A short helix that mixes charged, polar and hydrophobic side chains poses an awkward chemical problem: a binder has to cover the greasy parts without stranding the polar groups between them. Such a helix, with neighboring strands and loops, forms the site on small ribosomal subunit protein bS16 from Wigglesworthia glossinidia brevipalpis, and the binder is an antibody Fv. All structures and binding effects here are computed, and none has been tested by experiment.

The target sequence: MVIIRLSRKGSKNKPFYQIVASDNRKPRDGKFIEKLGFFNPISIEKSKKIFIKTDRINLWMSKGAKLSDRVKNLLHKYKK

The starting antibody: VH: EVQLVQSGAEVKKPGESLKISCKGSGYTFTDYVIGWVRQMPGKGLEWMGDILPKYDVKTYSEKFKVQVTISADKSISTAYLQWSSLKASDTAMYYCARMDYKPNGDSILAFNYWGQGTLVTVSS VL: DIVMTQTPLSLSVTPGQPASISCRSSQSLLFLFGNTFLHWYLQKPGQSPQLLIYKVSNRASGVPDRFSGSGSGTDFTLKISRVEAEDVGVYYCSQHYYQPETFGQGTKVEIK

Structure prediction before any mutation:
Amino acid sequence: MVIIRLSRKGSKNKPFYQIVASDNRKPRDGKFIEKLGFFNPISIEKSKKIFIKTDRINLWMSKGAKLSDRVKNLLHKYKK
Amino acid sequence: EVQLVQSGAEVKKPGESLKISCKGSGYTFTDYVIGWVRQMPGKGLEWMGDILPKYDVKTYSEKFKVQVTISADKSISTAYLQWSSLKASDTAMYYCARMDYKPNGDSILAFNYWGQGTLVTVSS
Amino acid sequence: DIVMTQTPLSLSVTPGQPASISCRSSQSLLFLFGNTFLHWYLQKPGQSPQLLIYKVSNRASGVPDRFSGSGSGTDFTLKISRVEAEDVGVYYCSQHYYQPETFGQGTKVEIK
Repeated sequence: MVIIRLSRKGSKNKPFYQIVASDNRKPRDGKFIEKLGFFNPISIEKSKKIFIKTDRINLWMSKGAKLSDRVKNLLHKYKK
Repeated sequence: EVQLVQSGAEVKKPGESLKISCKGSGYTFTDYVIGWVRQMPGKGLEWMGDILPKYDVKTYSEKFKVQVTISADKSISTAYLQWSSLKASDTAMYYCARMDYKPNGDSILAFNYWGQGTLVTVSS
Repeated sequence: DIVMTQTPLSLSVTPGQPASISCRSSQSLLFLFGNTFLHWYLQKPGQSPQLLIYKVSNRASGVPDRFSGSGSGTDFTLKISRVEAEDVGVYYCSQHYYQPETFGQGTKVEIK
């Protein structure tokens, strides 16, 4: 099953997230299939705070992917 | 120019296997979804399933998921639809189609390029 | 499954007259980011289907402006302002919202 989720990349005191499509059925494979954007919670500038590849999210959703709760909340807050 | 060229018409008997092909050209084959659509004689269009070749991600209509296998060979830019055991009810025209989308903006998610179709006739 | 219902299933039109085809979905097709993945295809006699209108109202490349699409939610319409002989064929609406992707039954348009 493909899940669209956040993947933490930043340092201990500077959180930075990638928005990724990943297969949650392969525990050993903690890597993701495709990067779909990013979320930088500490950015002051809105244009550098969040970026979403909406065409790629729509494609994955059309193939049965699920949104994690965190991604779902991000989309409601920053996208219509 | 984007082209999808399908393999030729097939005449088969019930119980035989079959693999039909759809070769894409004029674009980066692995970046786009290829779907398969059935049209039974005198009937409408039915989506069977699709494949995103870059990641080998396949999606099937429940109606077809145990009847056919969808696959792709990235090295020759070709998608496949195959049956292990044909039935007379598989007699139909089969189309492949490429789904389009626009990066960095509006998703399209429509089949904007179609193969010429492969007529499969299954009769005893 | 989302059922797509077209009306009428057959339409006989005098050349130069308008035609209108209705497509109703069994549930709302409003998707993420305000998208509605409702499309129209034309299959001319003996040909593969071709994309005519995408996302409700956008004409595909090369499609004449006499074709227009409209609608929202569950109710959609394709209009041909002046039917020409080359417009003969079967028109299908489709949705690419949830799996499985589904087509309407088709509307056969003929010249009388």

Numbering runs sequentially along each chain, and antibody residues are marked heavy or light. Each trial mutates the current lead, initially the starting antibody, and is compared with it.

Trial 1, heavy Pro103Arg in CDR-H3, seems to help predicted binding and becomes the current lead. The proline only grazes target Asp55, and the arginine finds no steady partner. Next door, heavy Lys102 settles against Asp55, while heavy Thr59 loses its hydrogen bond to target Lys63. The benefit may be indirect, through a change in how the loop sits.

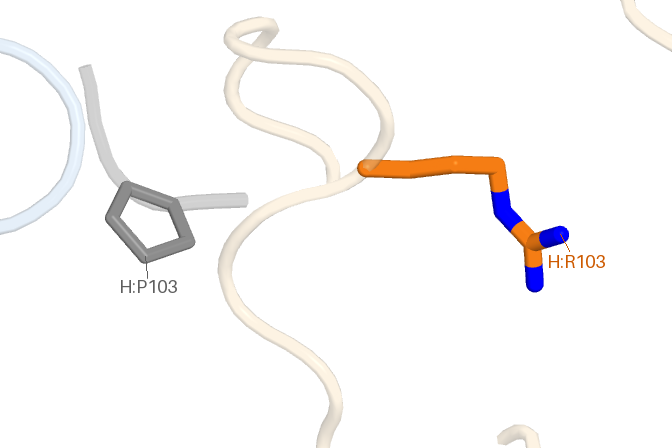
Heavy Pro103Arg, with the old binder laid onto the new pose, the old side chain gray and the new orange; target residues, blue in close-ups, are too distant to appear. Here and below, any dashes link polar atoms that lie close in one sampled model; the description keeps to bonds found in a majority of the models.

In trial 2, the light Tyr97His variant is expected to bind worse, so tyrosine stays. This CDR-L3 residue brushes target Met61 and Ser62, and histidine brushes only Ser62. Heavy Thr59 regains its hydrogen bond, but heavy Tyr101 and Ser107 lose packing against target Asp55 and Asn58, respectively, which suggests a cost spread across the interface.

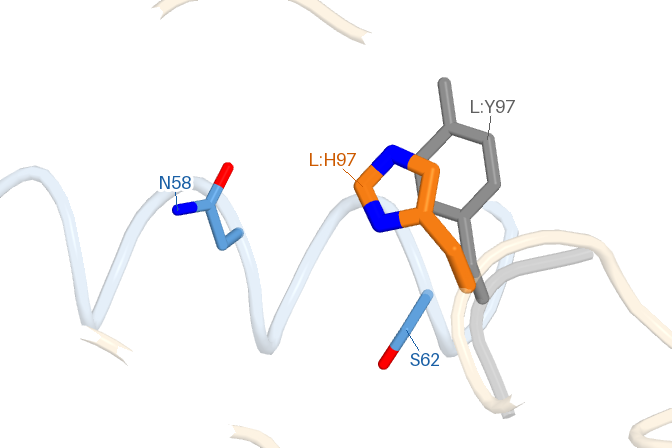
Light Tyr97His with target Asn58 and Ser62.

For trial 3, heavy Asp50Glu in CDR-H2, the prediction is impaired binding, and aspartate is kept. Both acids form a salt bridge with target Lys63, so the contacts do not explain the difference. Possibly the extra methylene makes the same pairing less comfortable.

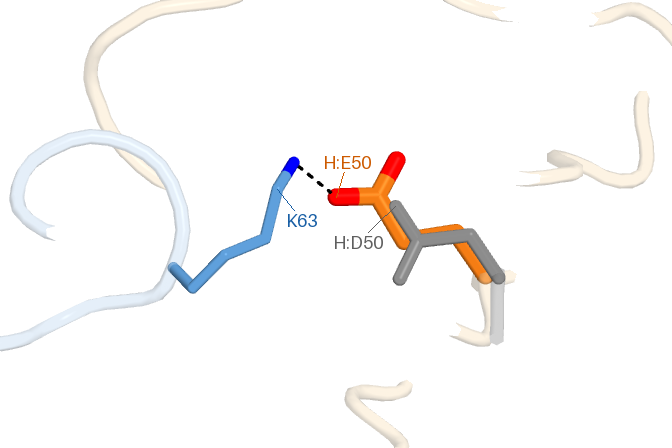
Heavy Asp50Glu with target Lys63.

With heavy Tyr55Glu in trial 4, the modeled hold on the target loosens, and the mutation is dropped. The CDR-H2 tyrosine lies against target Ile33, Glu34 and Trp60, whereas glutamate keeps only Ile33 and Trp60. A carboxylate is probably a poor match for a hydrophobic patch with another acid beside it.

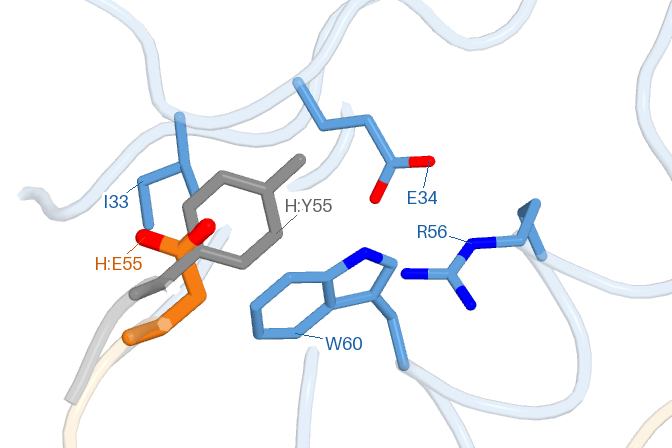
Heavy Tyr55Glu with target Ile33, Glu34, Arg56 and Trp60.

Trial 5, light His96Tyr in CDR-L3, is predicted to perform worse than the current lead and is set aside. Histidine hardly reaches target Ser62; tyrosine rests on it and hydrogen-bonds to target Lys63. However, heavy Tyr101 loses its packing on target Asp55 and Arg56, as does heavy Ser107 on target Asn58. The larger ring appears to buy local contact at the expense of CDR-H3.

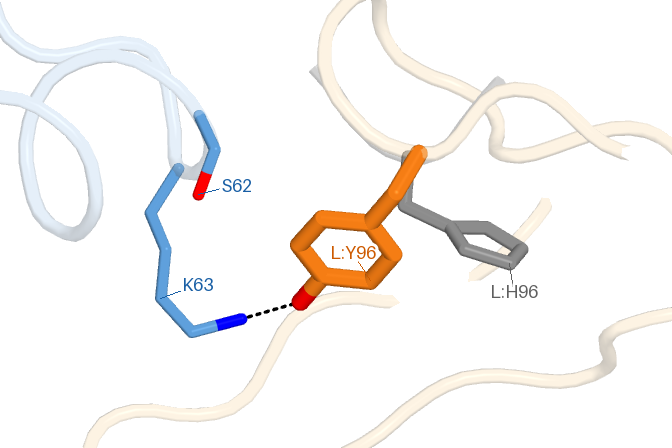
Light His96Tyr with target Ser62 and Lys63.

In trial 6, heavy Val57Met ranks above the current lead in predicted binding and is carried forward. The CDR-H2 valine touches target Trp60, and methionine keeps that contact while extending to target Val2. A longer, flexible hydrophobe may cover this patch better, even though heavy Tyr55 gives up its packing against target Glu34.

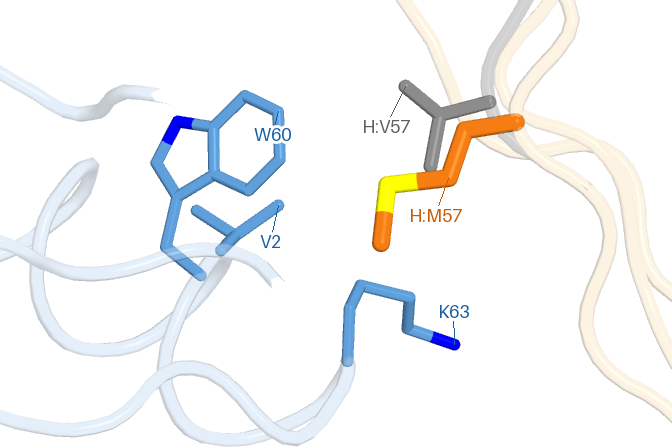
Heavy Val57Met with target Val2, Trp60 and Lys63.

Trial 7, heavy Val33Gln in CDR-H1, seems to hurt predicted binding badly, so valine remains. Valine sits at the fringe of target Leu59 and Lys63, while glutamine lies against Lys63 and hydrogen-bonds to it. Other contacts appear, including a salt bridge from heavy Lys102 to target Asp55, but heavy Tyr101 comes off Asp55 and light Phe33 off target Ile57. The longer, polar side chain may disturb the fit around it.

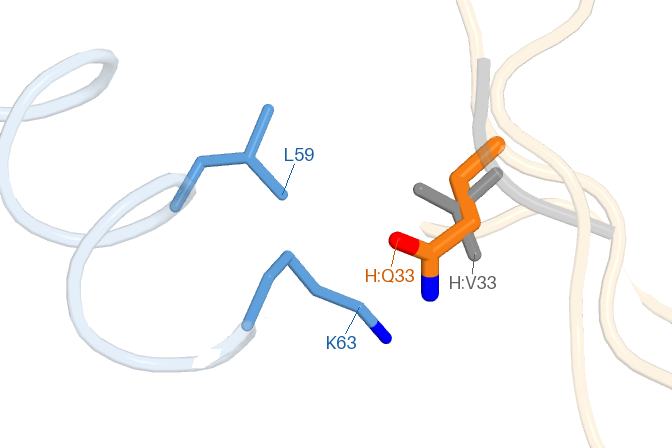
Heavy Val33Gln with target Leu59 and Lys63.

The heavy Tyr101Leu variant of trial 8 is predicted to bind less well and is not kept. From CDR-H3, tyrosine spans target Asp55, Arg56 and Leu59, but leucine reaches only Leu59. Light Tyr97 picks up contact with target Ser62, apparently too little to replace a broad ring lying along the helix.

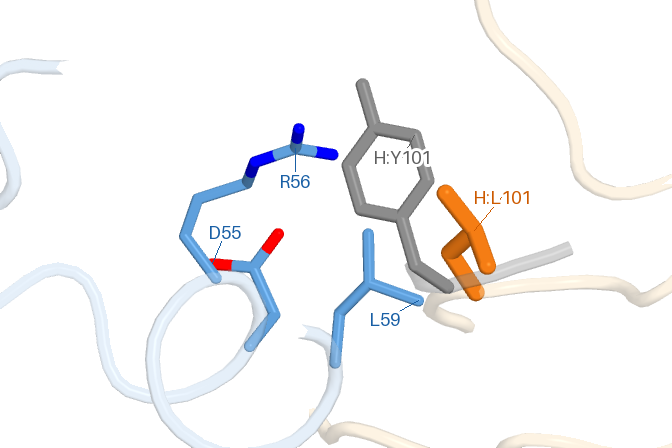
Heavy Tyr101Leu with target Asp55, Arg56 and Leu59.

Trial 9 repeats light Tyr97His, now alongside heavy Met57, and computed binding is again impaired. Here the tyrosine hydrogen-bonds to target Asn58 and leans on both Asn58 and Met61, while histidine merely skims target Met61 and Ser62. The shorter side chain probably lacks the reach, and tyrosine stays.

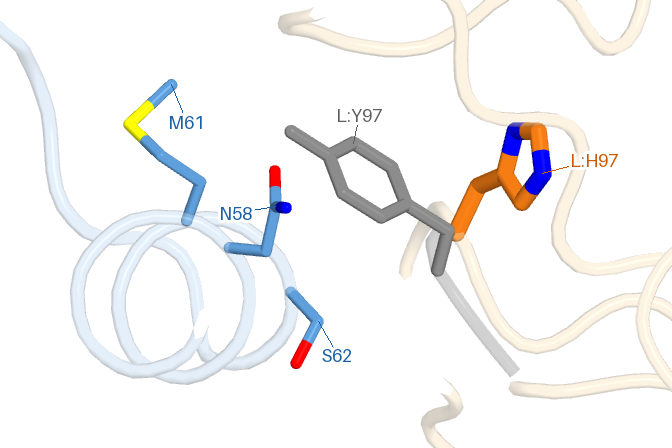
Light Tyr97His with target Asn58, Met61 and Ser62.

With heavy Tyr55Val in trial 10, the predicted grip loosens, leaving the current lead in place. Tyrosine covers target Ile33 and Trp60 and hydrogen-bonds to target Glu34; valine retains only Ile33. Heavy Leu52 gains contact with Trp60 and heavy Lys102 forms a salt bridge with target Asp55, but these seem not to make up the loss.

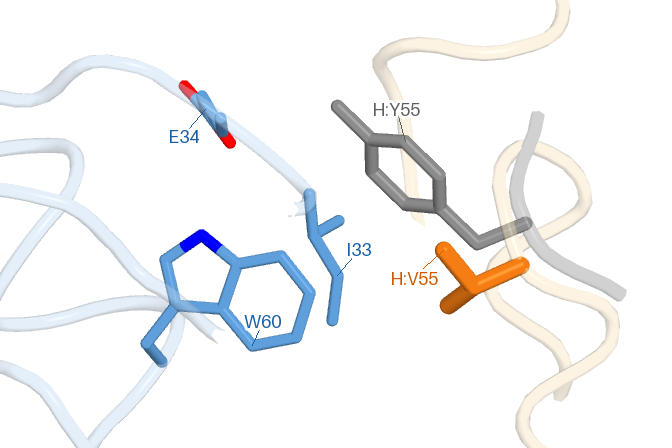
Heavy Tyr55Val with target Ile33, Glu34 and Trp60.

In trial 11, light Pro100Ser in CDR-L3 is predicted to outperform the current lead and replaces it. Neither residue touches the target steadily. Around it, light His96 gains a hydrogen bond to target Ser62, light Phe31 closes onto that serine, and heavy Thr59 hydrogen-bonds to target Lys63. Light Gln99 loses a hydrogen bond to the Ser62 backbone, and light Glu101 its salt bridge with Lys63. Removing the proline plausibly lets the loop reseat.

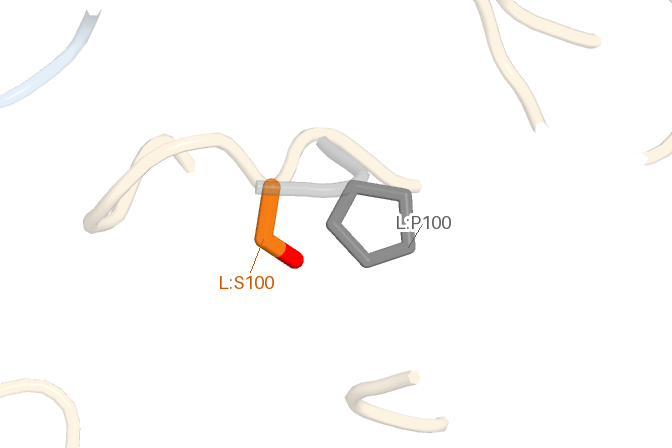
Light Pro100Ser, with no target residue near enough to be drawn.

Trial 12, light Phe37Gln in CDR-L1, falls far below the current lead in computed binding and is discarded. The phenyl ring rests against target Asn58, whereas glutamine makes no lasting contact. The effect reaches the other chain: heavy Tyr55 loses its hydrogen bond to target Glu34, and heavy Tyr101 and Lys102 their packing on target Asp55. The ring may help position the whole helix.

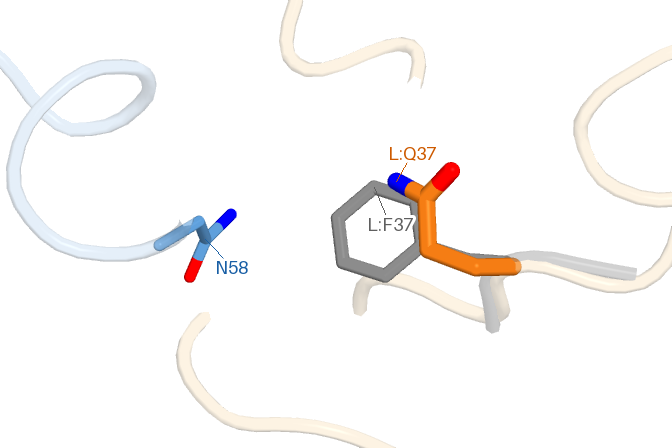
Light Phe37Gln with target Asn58.

Trial 13, the reversal heavy Met57Val, seems not to matter for predicted binding, so methionine stays. In this background methionine touches target Trp60 and Lys63. Valine keeps only Lys63, and the hydrogen bond from heavy Tyr55 to target Glu34 disappears. These losses hardly register, so the earlier advantage of methionine seems to depend on its surroundings.

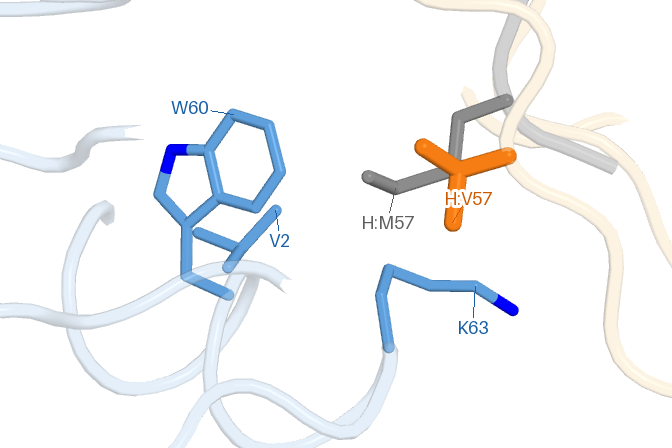
Heavy Met57Val with target Val2, Trp60 and Lys63.

In trial 14, the heavy Tyr55Val variant is expected to bind better and becomes the current lead. Valine again forfeits the hydrogen bond to target Glu34, but this time it holds both Ile33 and Trp60. Heavy Leu52 joins it on Trp60, heavy Lys54 meets Ile33, and heavy Asp31 gains a backbone hydrogen bond with target Arg56. Only light Pro100Ser distinguishes this variant from that of trial 10, so a change on the other chain appears to allow a pose that suits the smaller residue.

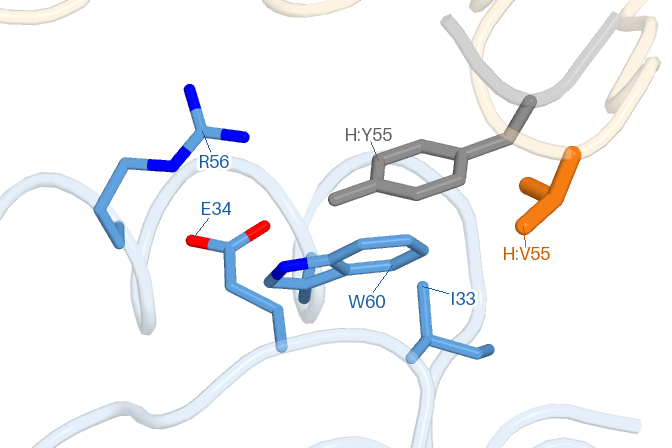
Heavy Tyr55Val with target Ile33, Glu34, Arg56 and Trp60.

For trial 15, light Phe31His in CDR-L1, the prediction is weaker binding, and phenylalanine is retained. Its ring covers target Asn58, Met61 and Ser62, which histidine trades for a hydrogen bond to Asn58. Light His96 and Gln99 also lose their hydrogen bonds with Ser62, although heavy Leu52 gains contact with target Lys63. Broad nonpolar coverage looks more useful here than the new polar link.

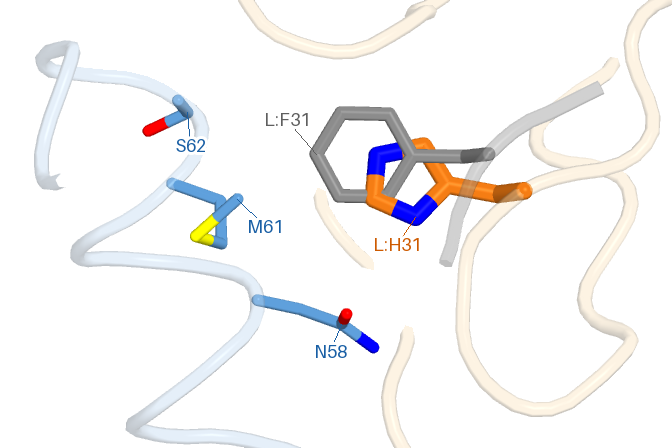
Light Phe31His with target Asn58, Met61 and Ser62.

With light Phe37Ser in trial 16, the modeled hold loosens sharply, and the current lead stands. The ring that lay against target Asn58 is gone, and the variant cannot be placed reliably on the target, so there are no new contacts to read. Together with the glutamine result, this suggests a need for nonpolar bulk.

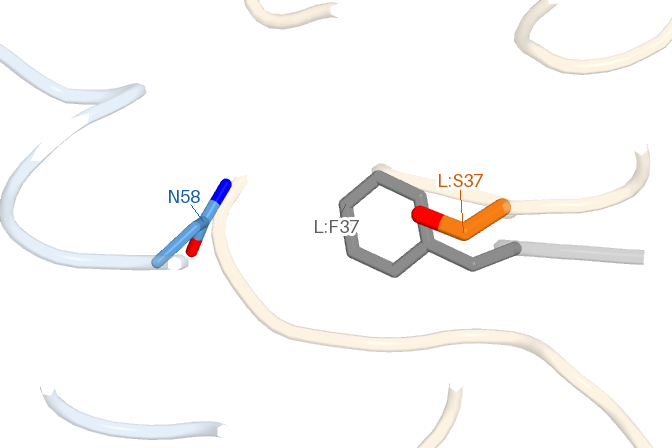
Light Phe37Ser with target Asn58.

Trial 17, heavy Asp31Tyr in CDR-H1, is predicted to perform worse than the current lead and is dropped. The backbone hydrogen bond with target Arg56 gives way to a glancing touch. Heavy Lys54 moves away from the like charge of Arg56 but loses its salt bridge to target Glu34, and heavy Thr59 loses its bond to target Lys63. A small acid may sit more easily near these basic residues than a bulky ring.

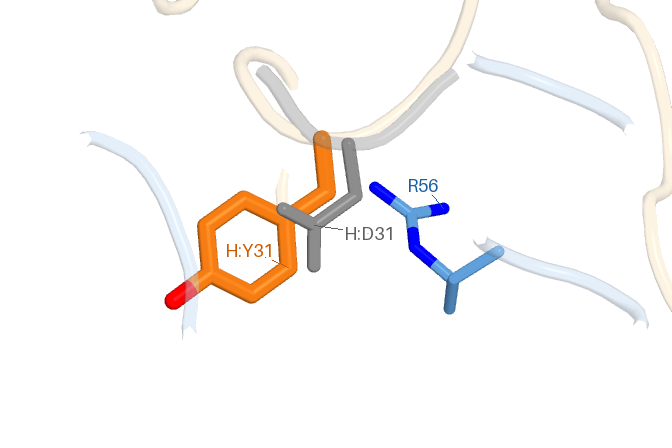
Heavy Asp31Tyr with target Arg56.

In trial 18, heavy Leu109Tyr in CDR-H3 ranks far below the current lead in predicted binding, so leucine is kept. Leucine nestles against target Asn58 and Leu59, while the tyrosine variant yields no trustworthy arrangement of the complex. Crowding against the middle of the helix is a reasonable guess, though no contacts can confirm it.

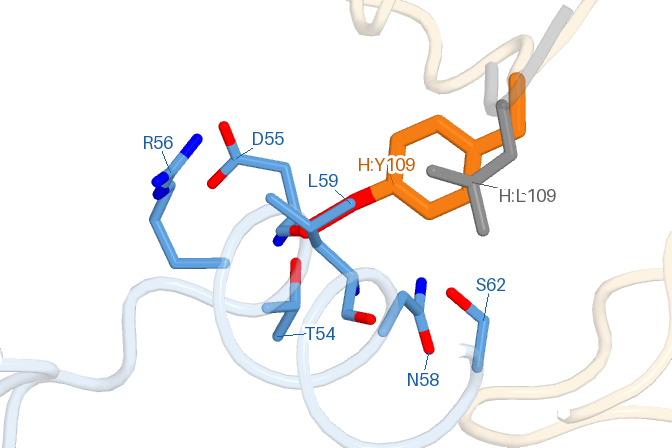
Heavy Leu109Tyr with target Thr54, Asp55, Arg56, Asn58, Leu59 and Ser62.

The best design overall is the lead from trial 14, which carries heavy Tyr55Val/Val57Met/Pro103Arg and light Pro100Ser. It is predicted to bind far better than the starting antibody, and its interface is modeled with confidence.

Its sequence: VH: EVQLVQSGAEVKKPGESLKISCKGSGYTFTDYVIGWVRQMPGKGLEWMGDILPKVDMKTYSEKFKVQVTISADKSISTAYLQWSSLKASDTAMYYCARMDYKRNGDSILAFNYWGQGTLVTVSS VL: DIVMTQTPLSLSVTPGQPASISCRSSQSLLFLFGNTFLHWYLQKPGQSPQLLIYKVSNRASGVPDRFSGSGSGTDFTLKISRVEAEDVGVYYCSQHYYQSETFGQGTKVEIK

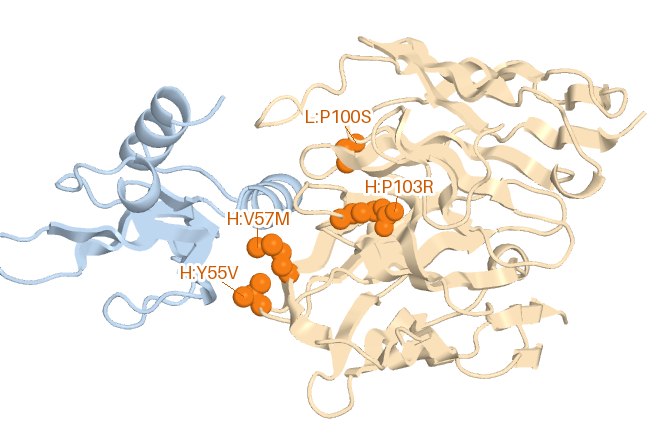
The whole final complex, with the target pale blue, the antibody pale orange and the side chains that differ from the start as orange spheres.

The predictions favor a binder that surrounds target Asn58 with well-fitted nonpolar side chains, even though asparagine itself is polar. Light Phe37 and heavy Leu109 are especially sensitive, and light Phe31 extends the cover to target Met61 and Ser62. Light Phe33 spreads from the same helix to target Leu75 and Lys79, though no trial tests it. Tyrosine is preferred over leucine at heavy 101, against target Asp55 and Arg56, and over histidine at light 97.

Around target Lys63 and Ser62, the favored arrangement is a short acid at heavy 50, a compact valine at heavy 33 and histidine at light 96. The patch formed by target Val2, Ile33 and Trp60 suits hydrophobic residues at heavy 52, 55 and 57, with the best size at the latter two depending on the rest of the antibody. Aspartate is favored at heavy 31, beside target Arg56. Arginine at heavy 103 and serine at light 100 both improve on proline without steady contacts of their own, perhaps by reshaping their loops.

The predictions argue against polar replacements for light Phe31 and Phe37, an acid at heavy 55, and the larger side chains tried at heavy 31, 33, 50 and 109 and light 96. They also caution against trusting a new hydrogen bond: at heavy 33, light 31 and light 96, it comes with lost packing and weaker predicted binding.